The target is dihydrofolate reductase from Pristionchus, an enzyme of folate metabolism. The site spans a helix, the loop after it and neighbouring strands.

Target sequence: MSLFRNLKLMTAIDSEGGIGKDCAVPWNLPTDLSWLEMSTLLTTEPNKRNAVIFGRRTYFSIPESNRPYKGRLNIVLSGSLTGEEQSTNDVVFVRNWAEIERTIAKFSHELENVWVLGGSEVYSYALDKDLVEEVRITEIQRDFACDVFFPRLEWRHRFTIAQTKRMNENGVDYSMNILLRR

Starting binder, a 66-residue minibinder: MSERERLLNELQFAYLFGDDDEESRKARKLMTKLFKGRKKDPDKKGKNSYEKALEEIEQFLEDEEE

Predicted structure:
């Protein structure tokens, strides 16, 4: 059975490649948050939705009132389940990537795109296994003293820049980039 | 990338960064209908409104084709 190779990935990194600090995102970029929501919510087929993949720490770092992400199938990767995780039509808790694959297959007729939204371990697996066809990456031109980082593996050479937009928001320069697999 | 995907990407940026020219205002209006409609009712009733918004986007591009 061939592995799926059409995941999309979205992330924001600071000038040092950081993605988080103290189990939170240390910057406030409302336009970038809107881009994340638009990217993951919108579909080209009206009757389909997207899925989003989170690691456990990332998912539970989202305020309870904002999770699961509405209108999307939330797939949460957790190596150990506590019993508080109750799967619904909107959120599925899985233990490993094989179960992610089975979940995607189970819902495939209603899913358009599958977005990898972190954290670091989930990003690393998706990129290391070459599962990603599109990366949306926000590159922030400031050091936010992060303690969690985007994977250091060599992945950029597999992609070309399709689109980029620069802006300044709340005194912070950043770019929003769409990269597509070569 | 499909033509619809490319269009949605362009409209996303127009929504986020829109200028004051007439074309940009039209693009933002279409994206607002699409995004806020989906956000408001993501599971059920938004499907018909969403489909209509997508059709308007396709018509918008046909009108821009030269």
């Amino acid at each position: 059975m061939s592995l799926f190779r059409n995941l999309k990935l979205m992330t924001a990194i600071d000038s040092e490649g950081g993605i988080g600090k103290d189990c939170a995102v240390p910057w406030n970029l409302p336009t970038d948050l809107s881009w994340l929501e638009m990217s993951t919510l919108l579909t080209t087929e009206p009757n389909k939705r997207n899925a989003v993949i989170f690691g456990r720490r990332t998912y539970f770092s989202i305020p309870e009132s904002n999770r699961p992400y509405k209108g999307r199938l939330n797939i949460v990767l957790s190596g150990s389940l506590t019993g508080e995780e109750q799967s619904t039509n909107d959120v599925v808790f899985v233990r490993n990537w094989a179960e992610i694959e089975r979940t995607i297959a189970k819902f495939s007729h209603e899913l358009e795109n599958v977005w990898v939204l972190g954290g670091s371990e989930v990003y690393s697996y998706a990129l290391d296994k070459d599962l990603v066809e599109e990366v949306r990456i926000t590159e922030i031109q400031r050091d936010f003293a992060c303690d969690v980082f985007f994977p250091r593996l060599e992945w950029r050479h597999r992609f070309t820049i399709a689109q980029t937009k620069r802006m300044n928001e709340n005194g912070v320069d950043y770019s929003m980039n769409i990269l597509l697999r070569r | 990338m499909s033509e619809r995907e490319r269009l949605l990407n362009e409209l996303q940026f127009a929504y986020l960064f829109g200028d004051d020219d007439e074309e940009s205002r039209k693009a933002r209006k279409l994206m607002t209908k699409l995004f806020k409609g989906r956000k408001k009712d993501p599971d059920k009733k938004g499907k018909n409104s969403y489909e209509k918004a997508l059709e308007e986007i396709e018509q918008f591009l046909e009108d821009e084709e030269e």

All structures and binding effects here are computed predictions, not laboratory measurements. Each step makes substitutions in the reference, the best binder so far.

## Step 1

Problem: What do K39M and Y50R together do to the interaction?

Solution: They are predicted to loosen it. In the reference, binder K39 (helix 2) forms a salt bridge with target E37, while binder Y50 (helix 3) hydrogen-bonds to the target's T43 backbone and rests on L42 and P46. Methionine lacks the charge and arginine the ring, so either could matter, but the variant cannot be placed reliably.

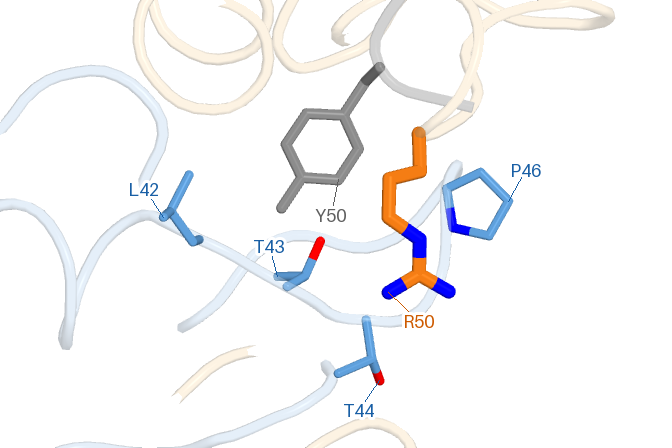
Y50R beside target L42, T43, T44 and P46, with the old side chain gray, the new one orange and target residues blue. These views use one predicted model apiece and draw its polar contacts as dashes; the discussion ignores those that don't recur across predictions.

## Step 2

Problem: Is G37L predicted to improve on the reference?

Solution: Yes, and it is carried forward. Neither residue at this helix 2 position keeps contact with the target. Leucine suits a helix better than glycine and may steady it. Elsewhere, binder M31 and K39 gain packing on target M38 and L41 respectively, while binder Y50 leaves target L42.

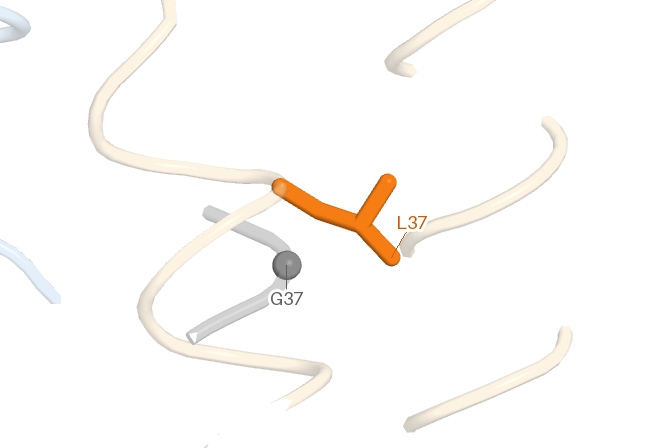
G37L, with no target residue near enough to draw.

## Step 3

Problem: Do R38G, P42A and Y50M together hurt binding?

Solution: Yes, predicted binding suffers greatly. Binder R38 (helix 2) packs against target L41 and L42 and hydrogen-bonds to T43 and the P46 backbone. Glycine gives up that side chain, and Y50M removes another hydrogen-bond donor to the same loop. The binder's loop residue P42 has no lasting contact. With no dependable model of the variant, blame cannot be assigned.

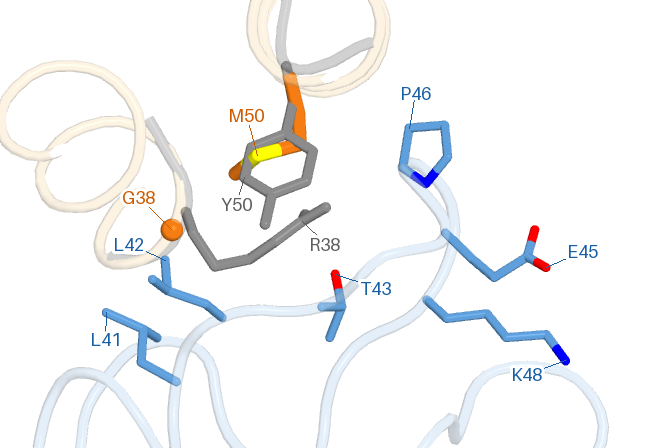
R38G and Y50M near target L41, L42, T43 and P46.

## Step 4

Problem: Does Y50F push affinity up or down?

Solution: Down, by prediction. Phenylalanine still touches target T43 but loses the backbone hydrogen bond and the packing on target P46. Binder R38 also loses its bond to the P46 backbone. Since only a hydroxyl is removed, that group probably anchors the ring against the loop.

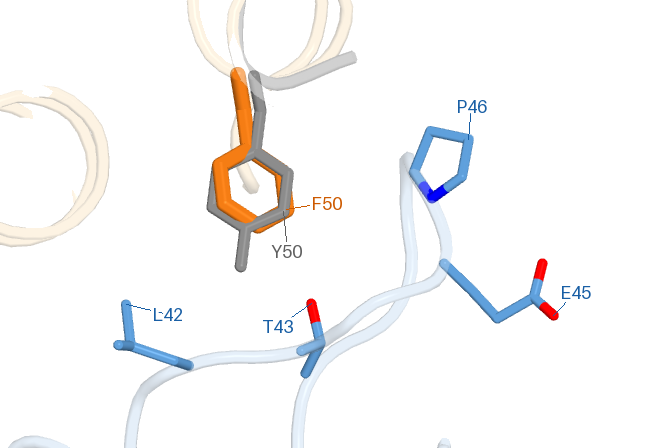
Y50F beside target L42, T43 and P46.

## Step 5

Problem: Do F35I, R38G and E51Q together enhance binding?

Solution: Yes, predicted binding improves, and all three are kept. In binder helix 2, I35 retains phenylalanine's packing on target M38 and L41 but leaves E37. Binder G38 loses arginine's hydrogen bonds and only grazes the target. Binder Q51 (helix 3) rests on target P46 as glutamate did.

Binder K39 gains contact with target K70, while binder K47 leaves target P46. Smaller side chains may let helix 2 settle differently, though no substitution earns individual credit. R38 is evidently dispensable in this combination.

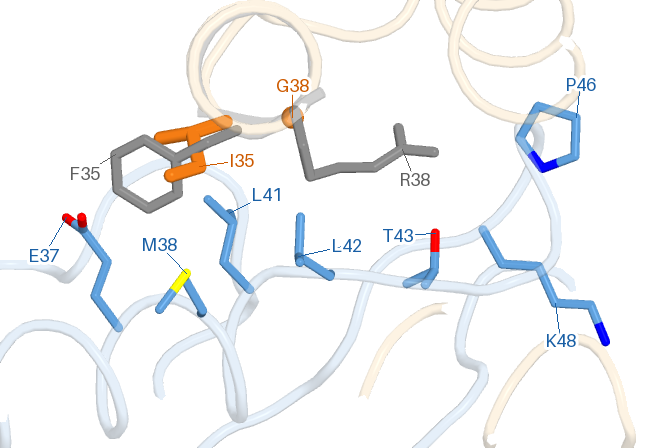
F35I and R38G near target E37, M38, L41, L42 and T43.

## Step 6

Problem: Does Q12E improve recognition of the target?

Solution: No, predicted recognition is about the same, and the reference stays. Binder Q12 (helix 1) hydrogen-bonds to target W35 and R136. Glutamate trades these bonds for a salt bridge with R136 and still packs on target M38. The cost of shielding a charge from water may offset the new pairing.

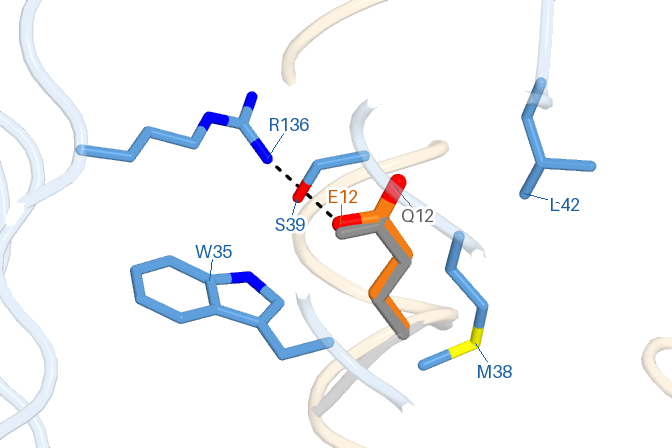
Q12E among target W35, M38 and R136.

## Step 7

Problem: What do M1F and Q12L together do to the interaction?

Solution: They are predicted to loosen it sharply. At the binder's N-terminus, phenylalanine rests on target L180 as methionine did. Binder L12 packs on target W35 and M38 without glutamine's hydrogen bonds. Branched leucine may fit poorly, but the contacts do not explain so large a drop, and M1F may contribute.

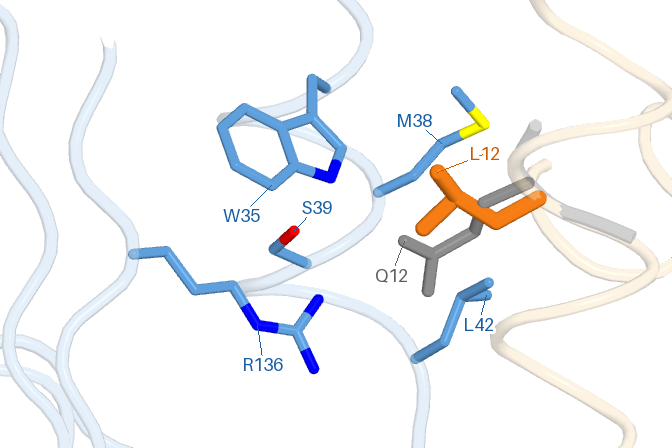
Q12L among target W35, M38 and R136.

## Step 8

Problem: Is the L8A, K47R variant predicted to be an improvement?

Solution: No, it is a setback. Binder L8 (helix 1) packs on target T44, which alanine no longer reaches. Binder R47 (helix 3) keeps lysine's packing on target N47 and adds a hydrogen bond. The lost packing is the likelier cause, though it is not tested alone.

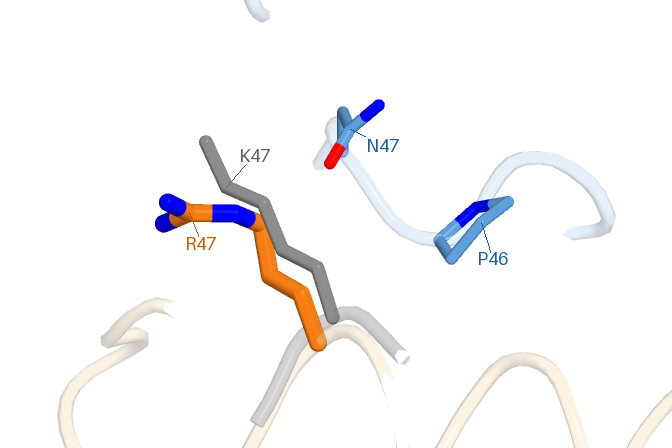
K47R beside target P46 and N47.

## Step 9

Problem: Do R4M, K39L and L54N together hurt binding?

Solution: Yes, predicted binding suffers. Binder M4 (helix 1) still touches target T44 but lacks arginine's bond to its backbone. Binder L39 keeps packing on target L41 and K70 but loses the E37 salt bridge. Binder position 54 (helix 3) only skims the target either way. The lost polar links are plausible causes, although other contacts shift too, including binder I35 leaving target M38.

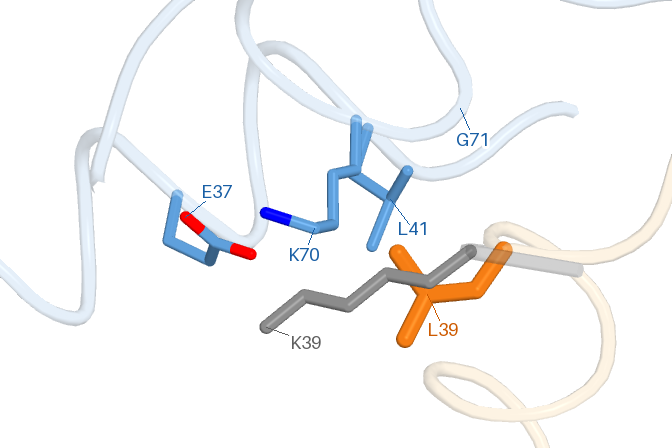
K39L near target E37, L41 and K70.

## Step 10

Problem: Do Q12M and D41P together push affinity up or down?

Solution: Up, by prediction, and both join the reference. Binder M12 gives up the hydrogen bonds to target W35 and R136 and packs on M38 and S39, so those bonds are not essential. Flexible, unbranched methionine may fit here better than leucine. Binder position 41 makes no steady contact before or after, but proline could stiffen its loop. Either substitution could supply the gain.

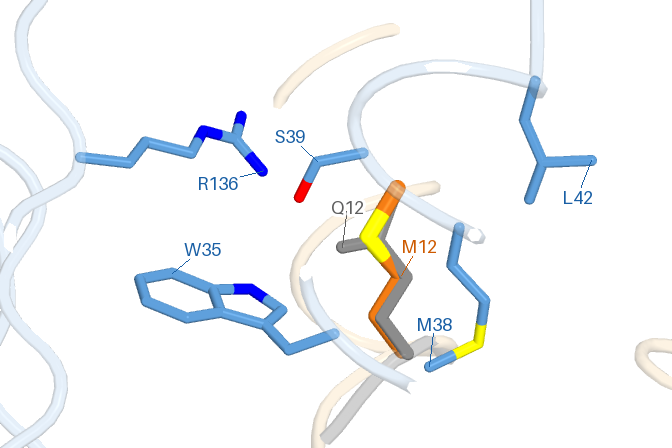
Q12M among target W35, M38, S39 and R136.

## Step 11

Problem: Does F13L enhance binding?

Solution: No, predicted binding is essentially unaltered, and F13 stays. This binder helix 1 ring lies against target W35, Q163, K165 and I178, whereas leucine just brushes Q163. The contacts do not explain why losing so much packing costs so little.

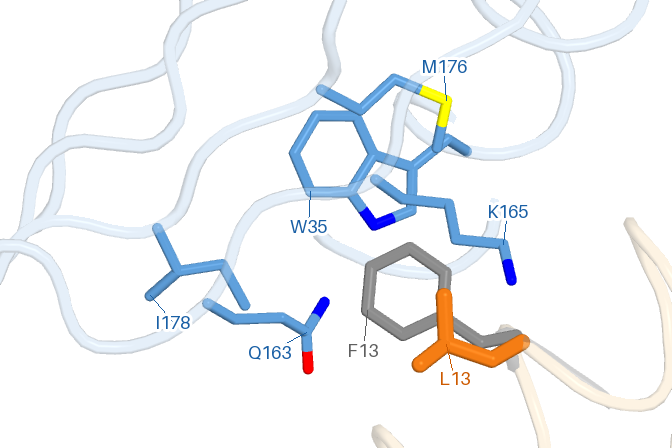
F13L facing target W35, Q163, K165 and I178.

## Step 12

Problem: Does K47T improve recognition?

Solution: No, predicted recognition hardly changes, and the reference stands. Threonine keeps the packing on target N47 and adds a hydrogen bond to it. That bond may merely replace one with water.

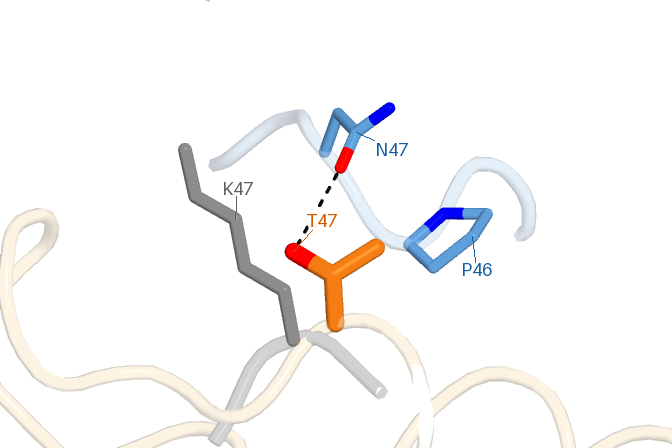
K47T beside target P46 and N47.

## Step 13

Problem: What does L34Q do to the interaction?

Solution: It is predicted to loosen it. Both side chains at this binder helix 2 position touch target L42, but a polar amide is probably a poorer partner for that hydrophobic surface than leucine.

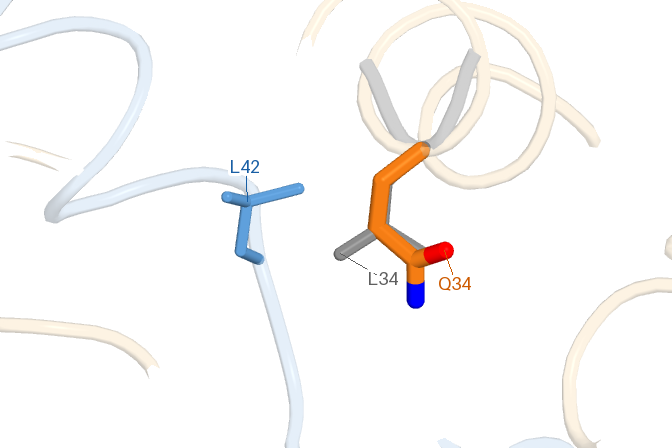
L34Q against target L42.

## Step 14

Problem: Is I35L predicted to improve on the reference?

Solution: No, the two are roughly equal, and isoleucine remains. Leucine keeps contact with target M38 and exchanges L41 for L42. These similarly sized hydrophobic residues seem to serve equally well.

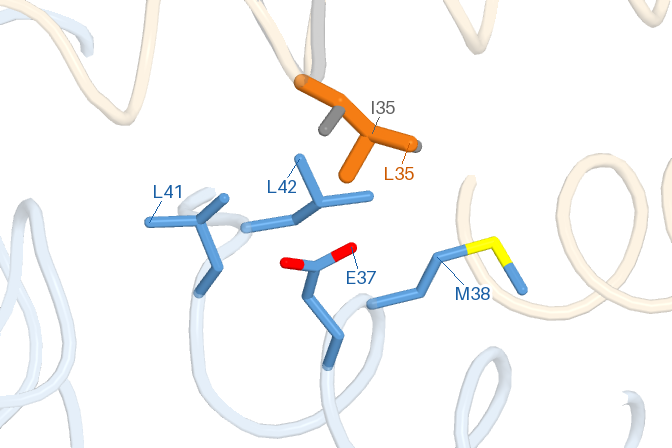
I35L near target M38, L41 and L42.

## Step 15

Problem: Does L11A hurt binding?

Solution: No, it is predicted to help, and it is kept. Neither residue at this helix 1 position holds contact with the target, but the surroundings shift. Binder L8 moves from target T44 to L42, which binder M12 also reaches, while binder M31 leaves target M38 and L42. Removing bulk may let helix 1 settle onto L42.

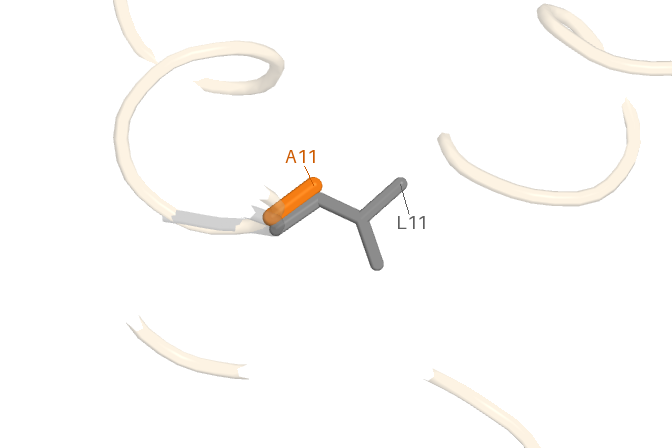
L11A, with no target residue within drawing range.

## Step 16

Problem: Do I35Y and Y50M together push affinity up or down?

Solution: Far down, by prediction. Binder Y35 leaves target M38 for L41 and E37, hydrogen-bonding to the latter, while binder K39 loses its packing on E37. Binder M50 still touches target P46 but cannot bond to the T43 backbone. That loss echoes Y50F, though the bulkier residue at 35 may share responsibility.

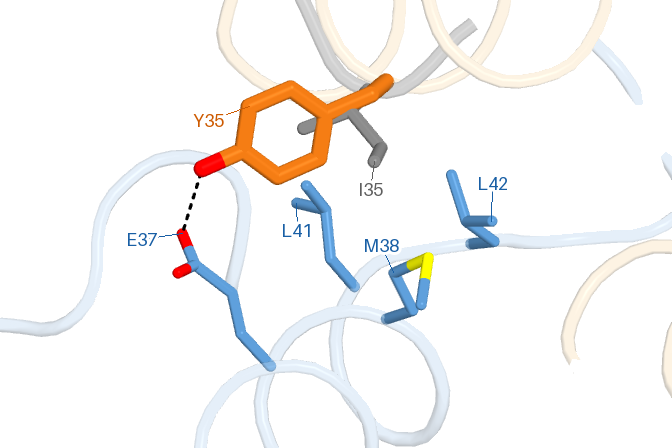
I35Y near target E37, M38 and L41.

## The resulting design

The best design carries L11A, Q12M, F35I, G37L, R38G, D41P and E51Q. Its interface is modelled with confidence, and it is predicted to bind far better than the start.

Final sequence: MSERERLLNEAMFAYLFGDDDEESRKARKLMTKLIKLGKKPPDKKGKNSYQKALEEIEQFLEDEEE

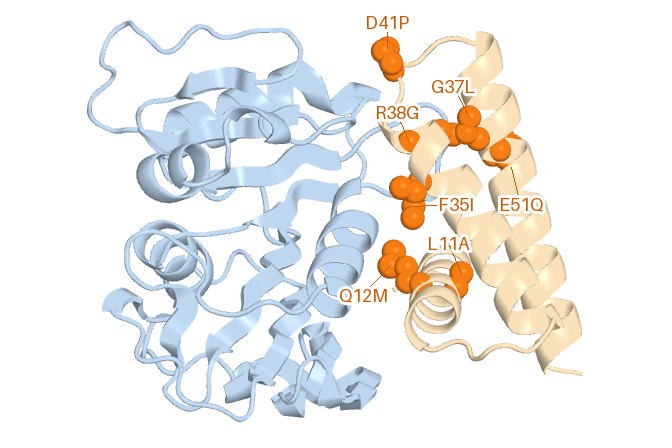
The final complex, with the target pale blue, the binder pale orange and changed side chains as orange spheres.

## What this target wants

The predictions favor hydrophobic cover for target M38 and L42, supplied by binder L8, M12, L34 and isoleucine or leucine at 35. Binder Y15, L16 and F17 extend the interface but are untested, while position 13 accepts phenylalanine or leucine.

Among polar contacts, the best supported is binder Y50 bonding to the target's T43 backbone: every variant replacing it fares worse. Binder K39 pairing with target E37, and binder R4 bonding to the target's T44 backbone, also look worth keeping, though they are changed only in combinations.

Away from the interface, the predictions favor leucine at binder position 37 and alanine at 11. They argue against glutamine at 34 and against removing the Y50 hydroxyl. A new salt bridge from position 12 or hydrogen bond from position 47 brings no clear predicted gain by itself.